Antibody replacements against an IPT/TIG domain-containing protein

The surface covered by this antibody Fv is a patch of strands and adjoining loops on an IPT/TIG domain-containing protein from Gemmatimonadota. It mixes exposed arginines, acidic side chains and hydrophobic residues. All structures and binding outcomes described here come from computation, not from measurement.

Target sequence: MRRLGVLLLIGVLGACSDEGPVAGAGTLTATLTSPAGAEGAAVLTLFGDGLGAITAVGETEVHARTGDSSTRVVLVHPTGGSLSFAVAVADTTSPPTWVLEDVAGPDDVLRGDLSGYGVEFAR

Starting antibody: VH: EVQLVESGPSLVKPSQTLSLTCSVTGDSVNSRSWNWIRKFPGNKLEFMGYIARGGKAVYKPSLKSRISITRDTSKNQYFLQLNSVTAEDTATYYCARPDFYFEFFAPLMGYWGQGTSVTVSS VL: DIQMTQTTSSLSASLGDGITISCRASQDVGKDVNWYQQKPDGTVKLLIYYSSNLQSGVPSRFSGSGSGTDYSLTISNLEQEDIATYFCQQYLDYPTTFGGGTKLEIK

Co-folded model of the target and the binder:
Amino acid sequence: MRRLGVLLLIGVLGACSDEGPVAGAGTLTATLTSPAGAEGAAVLTLFGDGLGAITAVGETEVHARTGDSSTRVVLVHPTGGSLSFAVAVADTTSPPTWVLEDVAGPDDVLRGDLSGYGVEFAR
Amino acid sequence: EVQLVESGPSLVKPSQTLSLTCSVTGDSVNSRSWNWIRKFPGNKLEFMGYIARGGKAVYKPSLKSRISITRDTSKNQYFLQLNSVTAEDTATYYCARPDFYFEFFAPLMGYWGQGTSVTVSS
Amino acid sequence: DIQMTQTTSSLSASLGDGITISCRASQDVGKDVNWYQQKPDGTVKLLIYYSSNLQSGVPSRFSGSGSGTDYSLTISNLEQEDIATYFCQQYLDYPTTFGGGTKLEIK
Repeated sequence: MRRLGVLLLIGVLGACSDEGPVAGAGTLTATLTSPAGAEGAAVLTLFGDGLGAITAVGETEVHARTGDSSTRVVLVHPTGGSLSFAVAVADTTSPPTWVLEDVAGPDDVLRGDLSGYGVEFAR
Repeated sequence: EVQLVESGPSLVKPSQTLSLTCSVTGDSVNSRSWNWIRKFPGNKLEFMGYIARGGKAVYKPSLKSRISITRDTSKNQYFLQLNSVTAEDTATYYCARPDFYFEFFAPLMGYWGQGTSVTVSS
Repeated sequence: DIQMTQTTSSLSASLGDGITISCRASQDVGKDVNWYQQKPDGTVKLLIYYSSNLQSGVPSRFSGSGSGTDYSLTISNLEQEDIATYFCQQYLDYPTTFGGGTKLEIK
């Protein structure tokens, strides 16, 4: 069922590859950066106009609640691992701002310290 | 037991900066997100902003140009600074701590201070 | 911002009665609604989260319901300690917003 988060990455061969990103709508991949490497779950808030669909990447399960100006996202890894998701945006050169609200390790225990945590966006 | 106590001036003159402190006991100020909420005369509540666990502050857009929320982990306190106040900023100001639950997406405001009343008047 | 409207600002009822407090959102907020109680001494307490879930330690005479745009807090068998102002809150969209409050008085 998450498989419908179809890998667009294959279909882009040669289309816009010779020029840098074009301002405009598209999809960004977001990845939680963790000092521990592997995590079980995370909650974050994304801010930005025109945020669209949130879709699963890899083994990460994704649940999202999208409002007009913000989207709340819960990420769950079934066995612990890298937490990633894809987000449709109005302009791929302007990633959403974000706040990381909570993280739980693979044992489902909340991390006590979020120093060194972040979110990286890539096209 | 988590306790939140607001402190600061009860009277501020228009155009001045309102500065409030929330003192936290029973929890660490860097282990949770910490909020400022105010209640106007007539019972209207307004979320103002919060400082997240990583130190990033997030503000209600209508206040963004004149609000600052910061923290001091050595004192276990966090702060509100609201610039250029007017009579419309007269309110009771609360500090509050939400807990996010993964299964419900809920920023539950489970812990509130008792509030501190601030009047903005010449 | 999403507007939360509690059209009844004040409500009077007798001990032992049941009452319902209404809240309407300006757009569909699903079940992303909480309810809070503020006692006359200023103490604020979470009662209901996710529209209908009772917070731990809250008496079962409190209940919540609703989805979409219309939400209700119901209190059965009113007790003296229920004298308070009740607020709904949406958290679907940032910033979170609150209703204008409904003050309950016991006559």

Residues are numbered sequentially along each chain, not by an antibody numbering scheme. At the outset, the heavy chain reaches target V99, E101 and D102 through CDR-H2, and target V43, H63 and V74 through CDR-H3. The light chain meets target R65, R72, F47 and the loop from G67 to S70. Each design is built on, and compared with, the best sequence so far, called the parent sequence.

Design 1. With light-chain D32G, the predicted hold on the target is far looser than that of the parent sequence. In the parent, this CDR-L1 aspartate forms salt bridges with target R65 and R72. Glycine offers neither charge nor side chain, and the variant cannot be placed on the target with confidence. Leaving the arginines without their acidic partner is a likely cause. The aspartate stays.

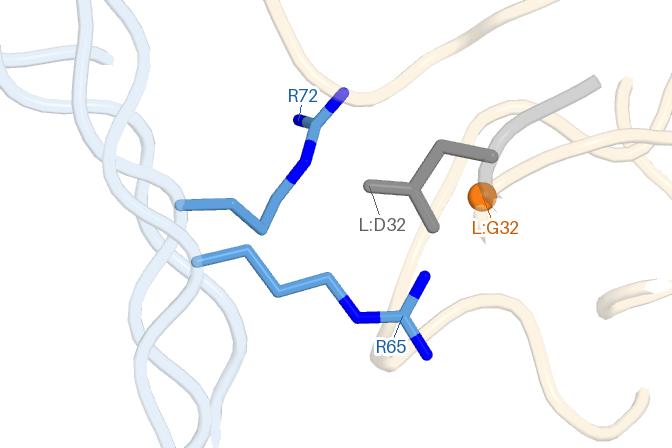
Light-chain D32G beside target R65 and R72, with the old side chain in gray, the new residue in orange and target residues in blue. Dashes in these pictures mark polar contacts in a single prediction; some don't hold up in repeat predictions, and the text doesn't count them.

Design 2. Light-chain D32Y makes for a much worse binder by prediction. Tyrosine rests against target R65, but the salt bridges disappear, and light-chain Y91 loses its contacts with target R72. New backbone hydrogen bonds to R65 and a contact between heavy-chain F100 and target L110 apparently do not compensate. Since both a tiny and a bulky neutral residue fare badly, the site probably needs negative charge. The parent is unchanged.

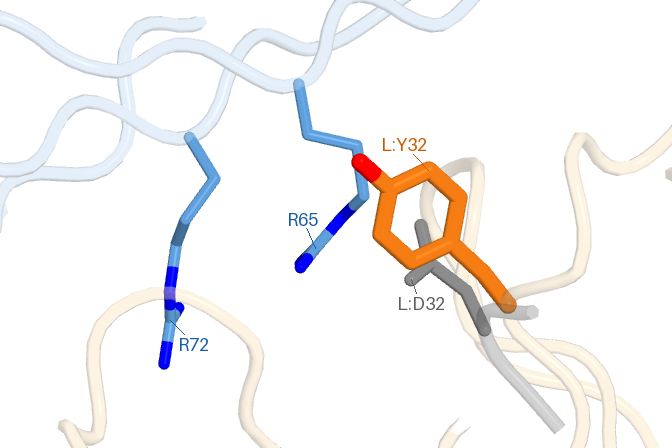
Light-chain D32Y with target R65 and R72.

Design 3. The light-chain L92P variant's computed affinity sinks far below that of the parent sequence. Leucine in CDR-L3 lies against target R65, whose long side chain offers a partly nonpolar surface. With proline, no reliable binding arrangement emerges. Proline shortens the side chain and restricts the backbone, so it may both remove that contact and distort the loop. It is discarded.

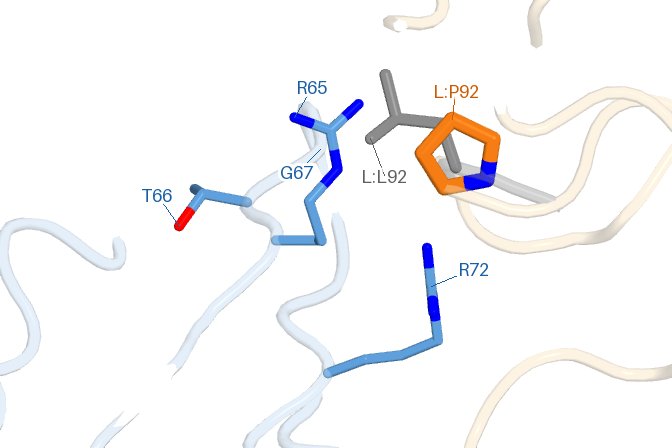
Light-chain L92P, with the variant laid onto the earlier design's pose, near target R65, T66, G67 and R72.

Design 4. Put simply, light-chain L92N is expected to make the antibody stick less tightly. Asparagine gives up the packing against target R65 and only grazes target G67. It is close to leucine in size but polar, which suggests that nonpolar contact with the arginine is what helps here. Leucine remains.

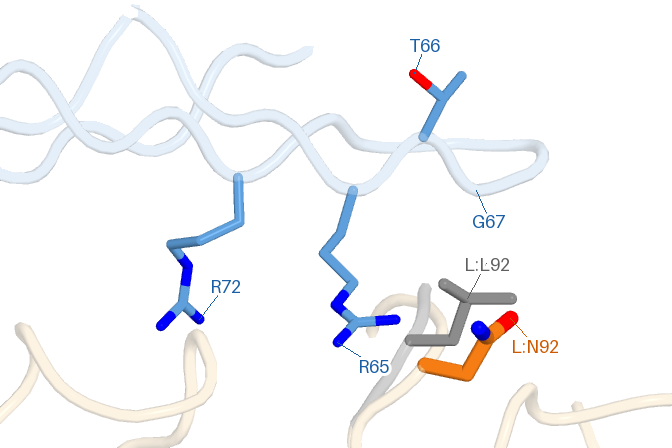
Light-chain L92N near target R65, T66, G67 and R72.

Design 5. Light-chain Y94F is predicted to be affinity-enhancing. Both rings at this CDR-L3 position pack against target F47, and the backbone hydrogen bond to target S70 persists. The unchanged contacts do not explain the gain, although dropping a hydroxyl beside a hydrophobic partner may make the ring easier to bury. This design becomes the parent sequence.

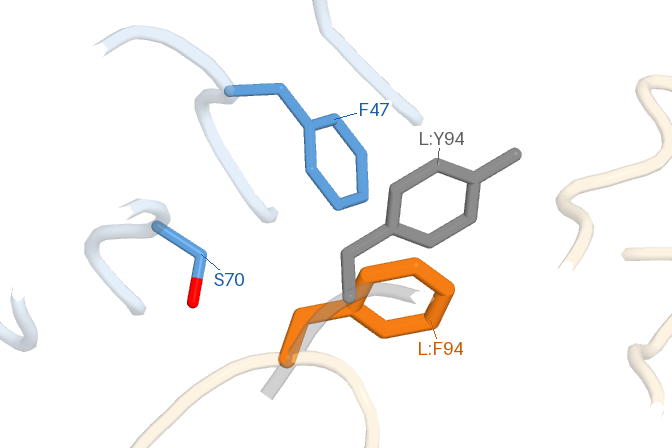
Light-chain Y94F with target F47 and S70.

Design 6. Judged against the new parent, heavy-chain P107F has a looser modelled hold. This CDR-H3 proline makes no lasting contact with the target, and phenylalanine merely brushes target R72. Elsewhere, heavy-chain Y101 gains contact with target L110, and heavy-chain F102 adds contacts with target D102 and V103. Those gains do not account for a loss; perhaps proline helps set the loop's shape. It is retained.

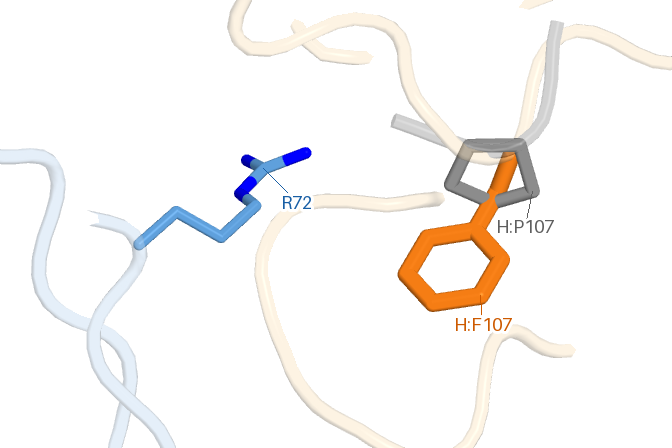
Heavy-chain P107F near target R72.

Design 7. Light-chain D32Y, now in a parent carrying light-chain F94, again makes for a much worse predicted binder. Tyrosine trades the salt bridges to target R65 and R72 for packing on R65, while the backbone of heavy-chain F105 gains a hydrogen bond to that arginine. The repeat supports the inference that an aromatic ring cannot stand in for the charge. The replacement is dropped.

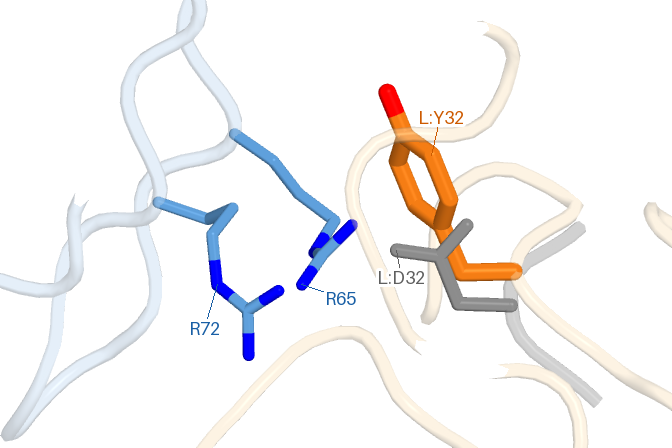
Light-chain D32Y beside target R65 and R72.

Design 8. The heavy-chain K56Q variant's affinity is predicted to rise above that of the parent sequence. Lysine in CDR-H2 packs against target W98 and V99 and hydrogen-bonds to the W98 backbone. Glutamine keeps all this and adds a hydrogen bond to the backbone of target L100. Its amide can both donate and accept hydrogen bonds, which plausibly suits an exposed strand backbone better than lysine's donor-only tip. K56Q is carried forward.

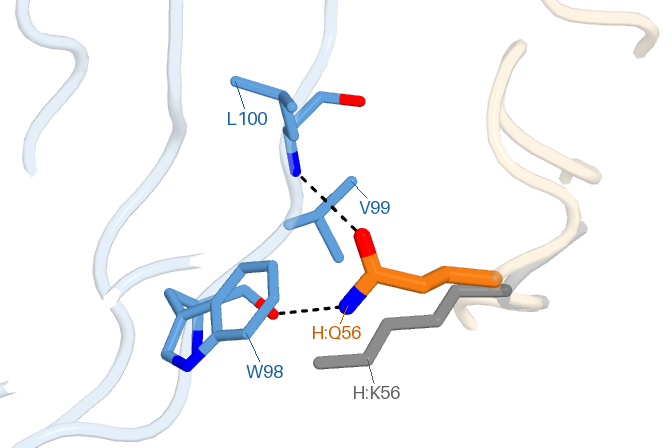
Heavy-chain K56Q with target W98, V99 and L100.

Design 9. Heavy-chain R53N leaves the antibody sticking about as tightly as before, according to the prediction. Arginine in CDR-H2 forms a salt bridge with target D102, hydrogen-bonds to the backbone of target R111 and lies against target L114. Asparagine loses the R111 bond but keeps the L114 contact and offers D102 a neutral hydrogen bond. This charge pair therefore seems more dispensable than those at light-chain D32. With no gain, arginine stays.

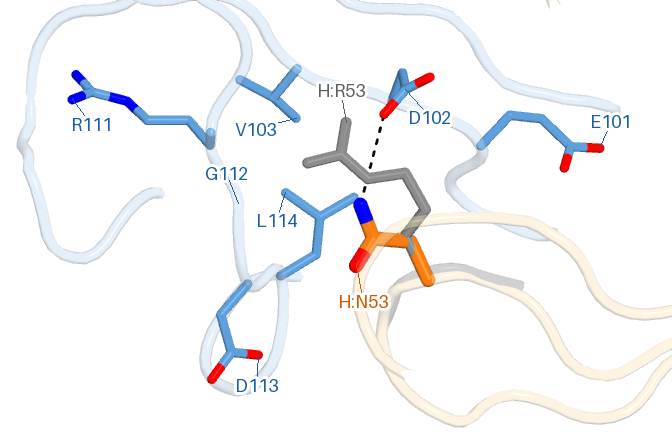
Heavy-chain R53N among target residues including D102, R111 and L114.

Design 10. Heavy-chain F102W is computed to be roughly affinity-neutral. Phenylalanine in CDR-H3 packs against target V43 and D102. Tryptophan does the same, extends to target E101 and hydrogen-bonds to D102, as its ring nitrogen allows. The larger ring seems to fit, but added contacts need not bring added affinity. The parent keeps phenylalanine.

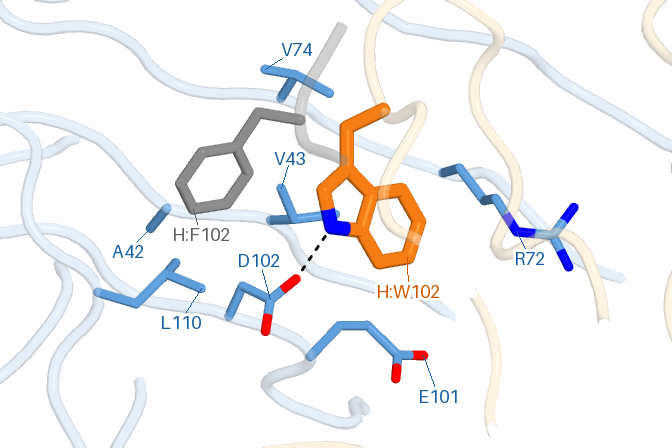
Heavy-chain F102W among target residues including V43, E101 and D102.

Design 11. With heavy-chain G54N and F105H together, the predicted hold is firmer than the parent's. In CDR-H2, glycine only skims target L114 and S115, whereas asparagine packs against L114 and hydrogen-bonds to the backbone of target Y117. Neighboring heavy-chain R53 gains a bond to the target G112 backbone. In CDR-H3, F105 lies against target H63, R65, R72 and V74, with a backbone hydrogen bond to R72. Histidine instead sits against target V43, E101 and D102 and hydrogen-bonds to D102, a plausible setting for a polar ring. Heavy-chain F104 picks up packing on R72 and V74, so that patch keeps an aromatic partner. Neither replacement is tested alone, so the credit cannot be divided. Both enter the parent sequence.

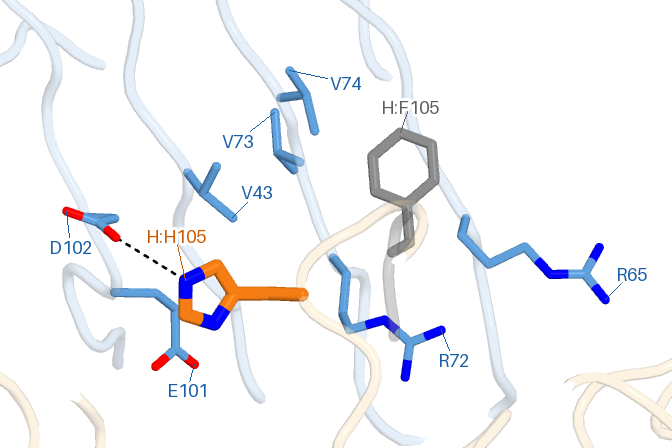
Heavy-chain F105H among target residues including V43, R65, R72, V74, E101 and D102.

Design 12. Light-chain D93Q makes for a far worse binder in the model. The CDR-L3 aspartate nestles against target G67, D68 and S69, hydrogen-bonding to the backbone from D68 to S70 and to the S70 side chain. Glutamine removes the like-charge pairing with D68 but loses those bonds and only packs against D68. Heavy-chain F104 also leaves target H63, A64 and R65, while heavy-chain F102 gains contacts. The short carboxylate's fit to the loop probably outweighs any repulsion. Aspartate is kept.

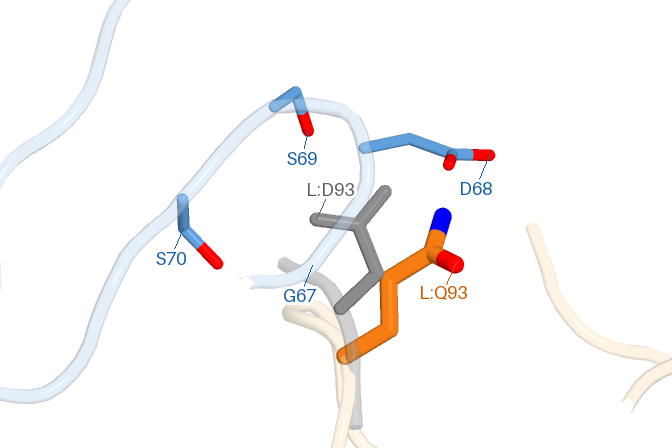
Light-chain D93Q with target G67, D68, S69 and S70.

Design 13. When heavy-chain P107F is made in the current parent, computed affinity again falls. Neither residue holds a stable contact with the target, but heavy-chain H105 loses its packing against target V43 and E101. As in design 6, an indirect effect on CDR-H3 shape is a reasonable reading. Proline stays.

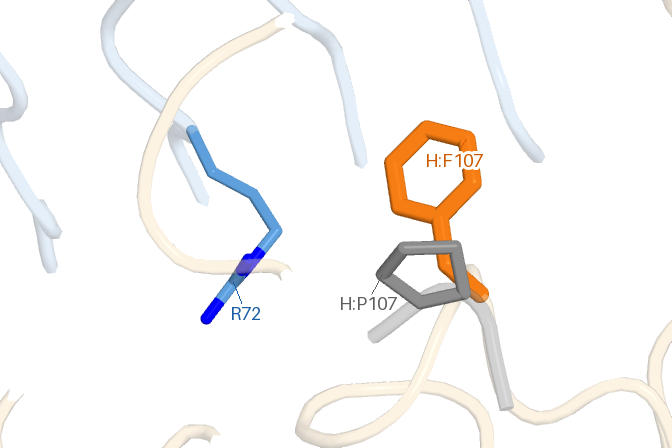
Heavy-chain P107F and target R72.

Design 14. Together, heavy-chain F102W and light-chain Y91T are expected to make the antibody stick less tightly. F102 has no persistent target contact in this parent, while tryptophan reaches target A41, A42, V43, A104 and L110. In CDR-L3, Y91 packs against target R72 and bonds to it through the backbone, whereas threonine hardly reaches it. Heavy-chain F104 loses target H63, A64 and its backbone bond to R72, though heavy-chain H105 gains such a bond. Weaker support for R72 may be responsible, but F102W was neutral only in a different parent, so neither replacement can be singled out. Both are dropped.

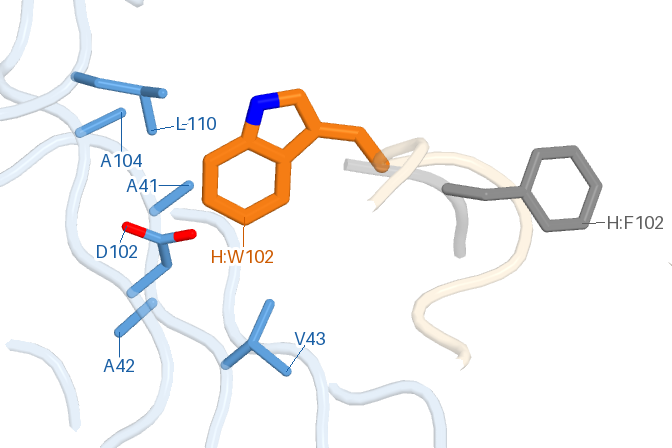
Heavy-chain F102W, with the old binder laid onto the new pose, near target A41, A42, V43, D102, A104 and L110.

Design 15. Heavy-chain V58Y is predicted to be strongly affinity-reducing. Tyrosine touches target F47 and V99, just as the CDR-H2 valine does, but the antibody shifts on the target. Heavy-chain Q56 loses its backbone partners, target W98 and L100, and its packing on V99. New contacts from heavy-chain S33 to target E101 and heavy-chain F102 to target A41 and A42 accompany the move. The ring is probably too bulky for this spot, and valine remains.

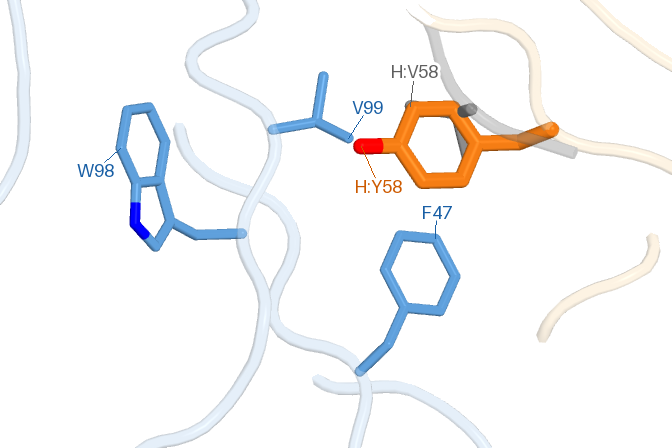
Heavy-chain V58Y with target F47, W98 and V99.

The best sequence overall is design 11, which carries light-chain Y94F and heavy-chain K56Q, G54N and F105H. It is predicted to bind far better than the starting antibody, and its interface is modelled with confidence.

Final antibody: VH: EVQLVESGPSLVKPSQTLSLTCSVTGDSVNSRSWNWIRKFPGNKLEFMGYIARNGQAVYKPSLKSRISITRDTSKNQYFLQLNSVTAEDTATYYCARPDFYFEFHAPLMGYWGQGTSVTVSS VL: DIQMTQTTSSLSASLGDGITISCRASQDVGKDVNWYQQKPDGTVKLLIYYSSNLQSGVPSRFSGSGSGTDYSLTISNLEQEDIATYFCQQYLDFPTTFGGGTKLEIK

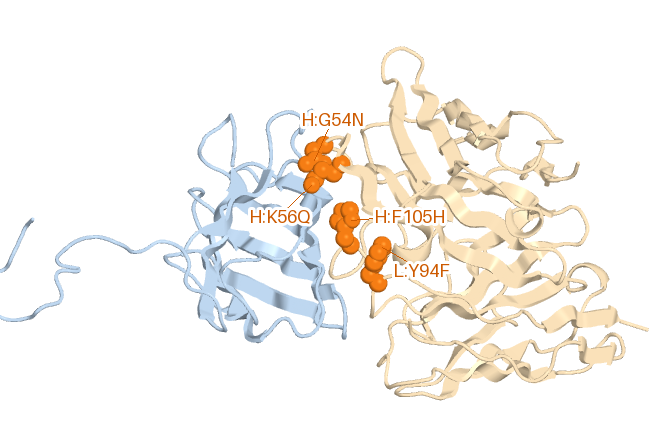
The whole final complex, with the target in pale blue, the antibody in pale orange and side chains that differ from the start as orange spheres.

Around target R65 and R72, the predictions favor an acidic side chain at light-chain 32, supported by leucine at light-chain 92 and rings at light-chain 91 and heavy-chain 104. They favor a short, hydrogen-bonding aspartate at light-chain 93 for the target loop from G67 to S70. Target F47 is best matched by phenylalanine at light-chain 94 and a compact valine at heavy-chain 58, while the backbone of target W98 and L100 suits glutamine at heavy-chain 56. Toward target D102, L114 and Y117, the favored combination is heavy-chain N54 with H105, alongside either arginine or, in an earlier parent, asparagine at heavy-chain 53. The predictions disfavor neutral residues at light-chain 32, proline or asparagine at light-chain 92, glutamine at light-chain 93, and bulky rings in place of heavy-chain V58 or P107.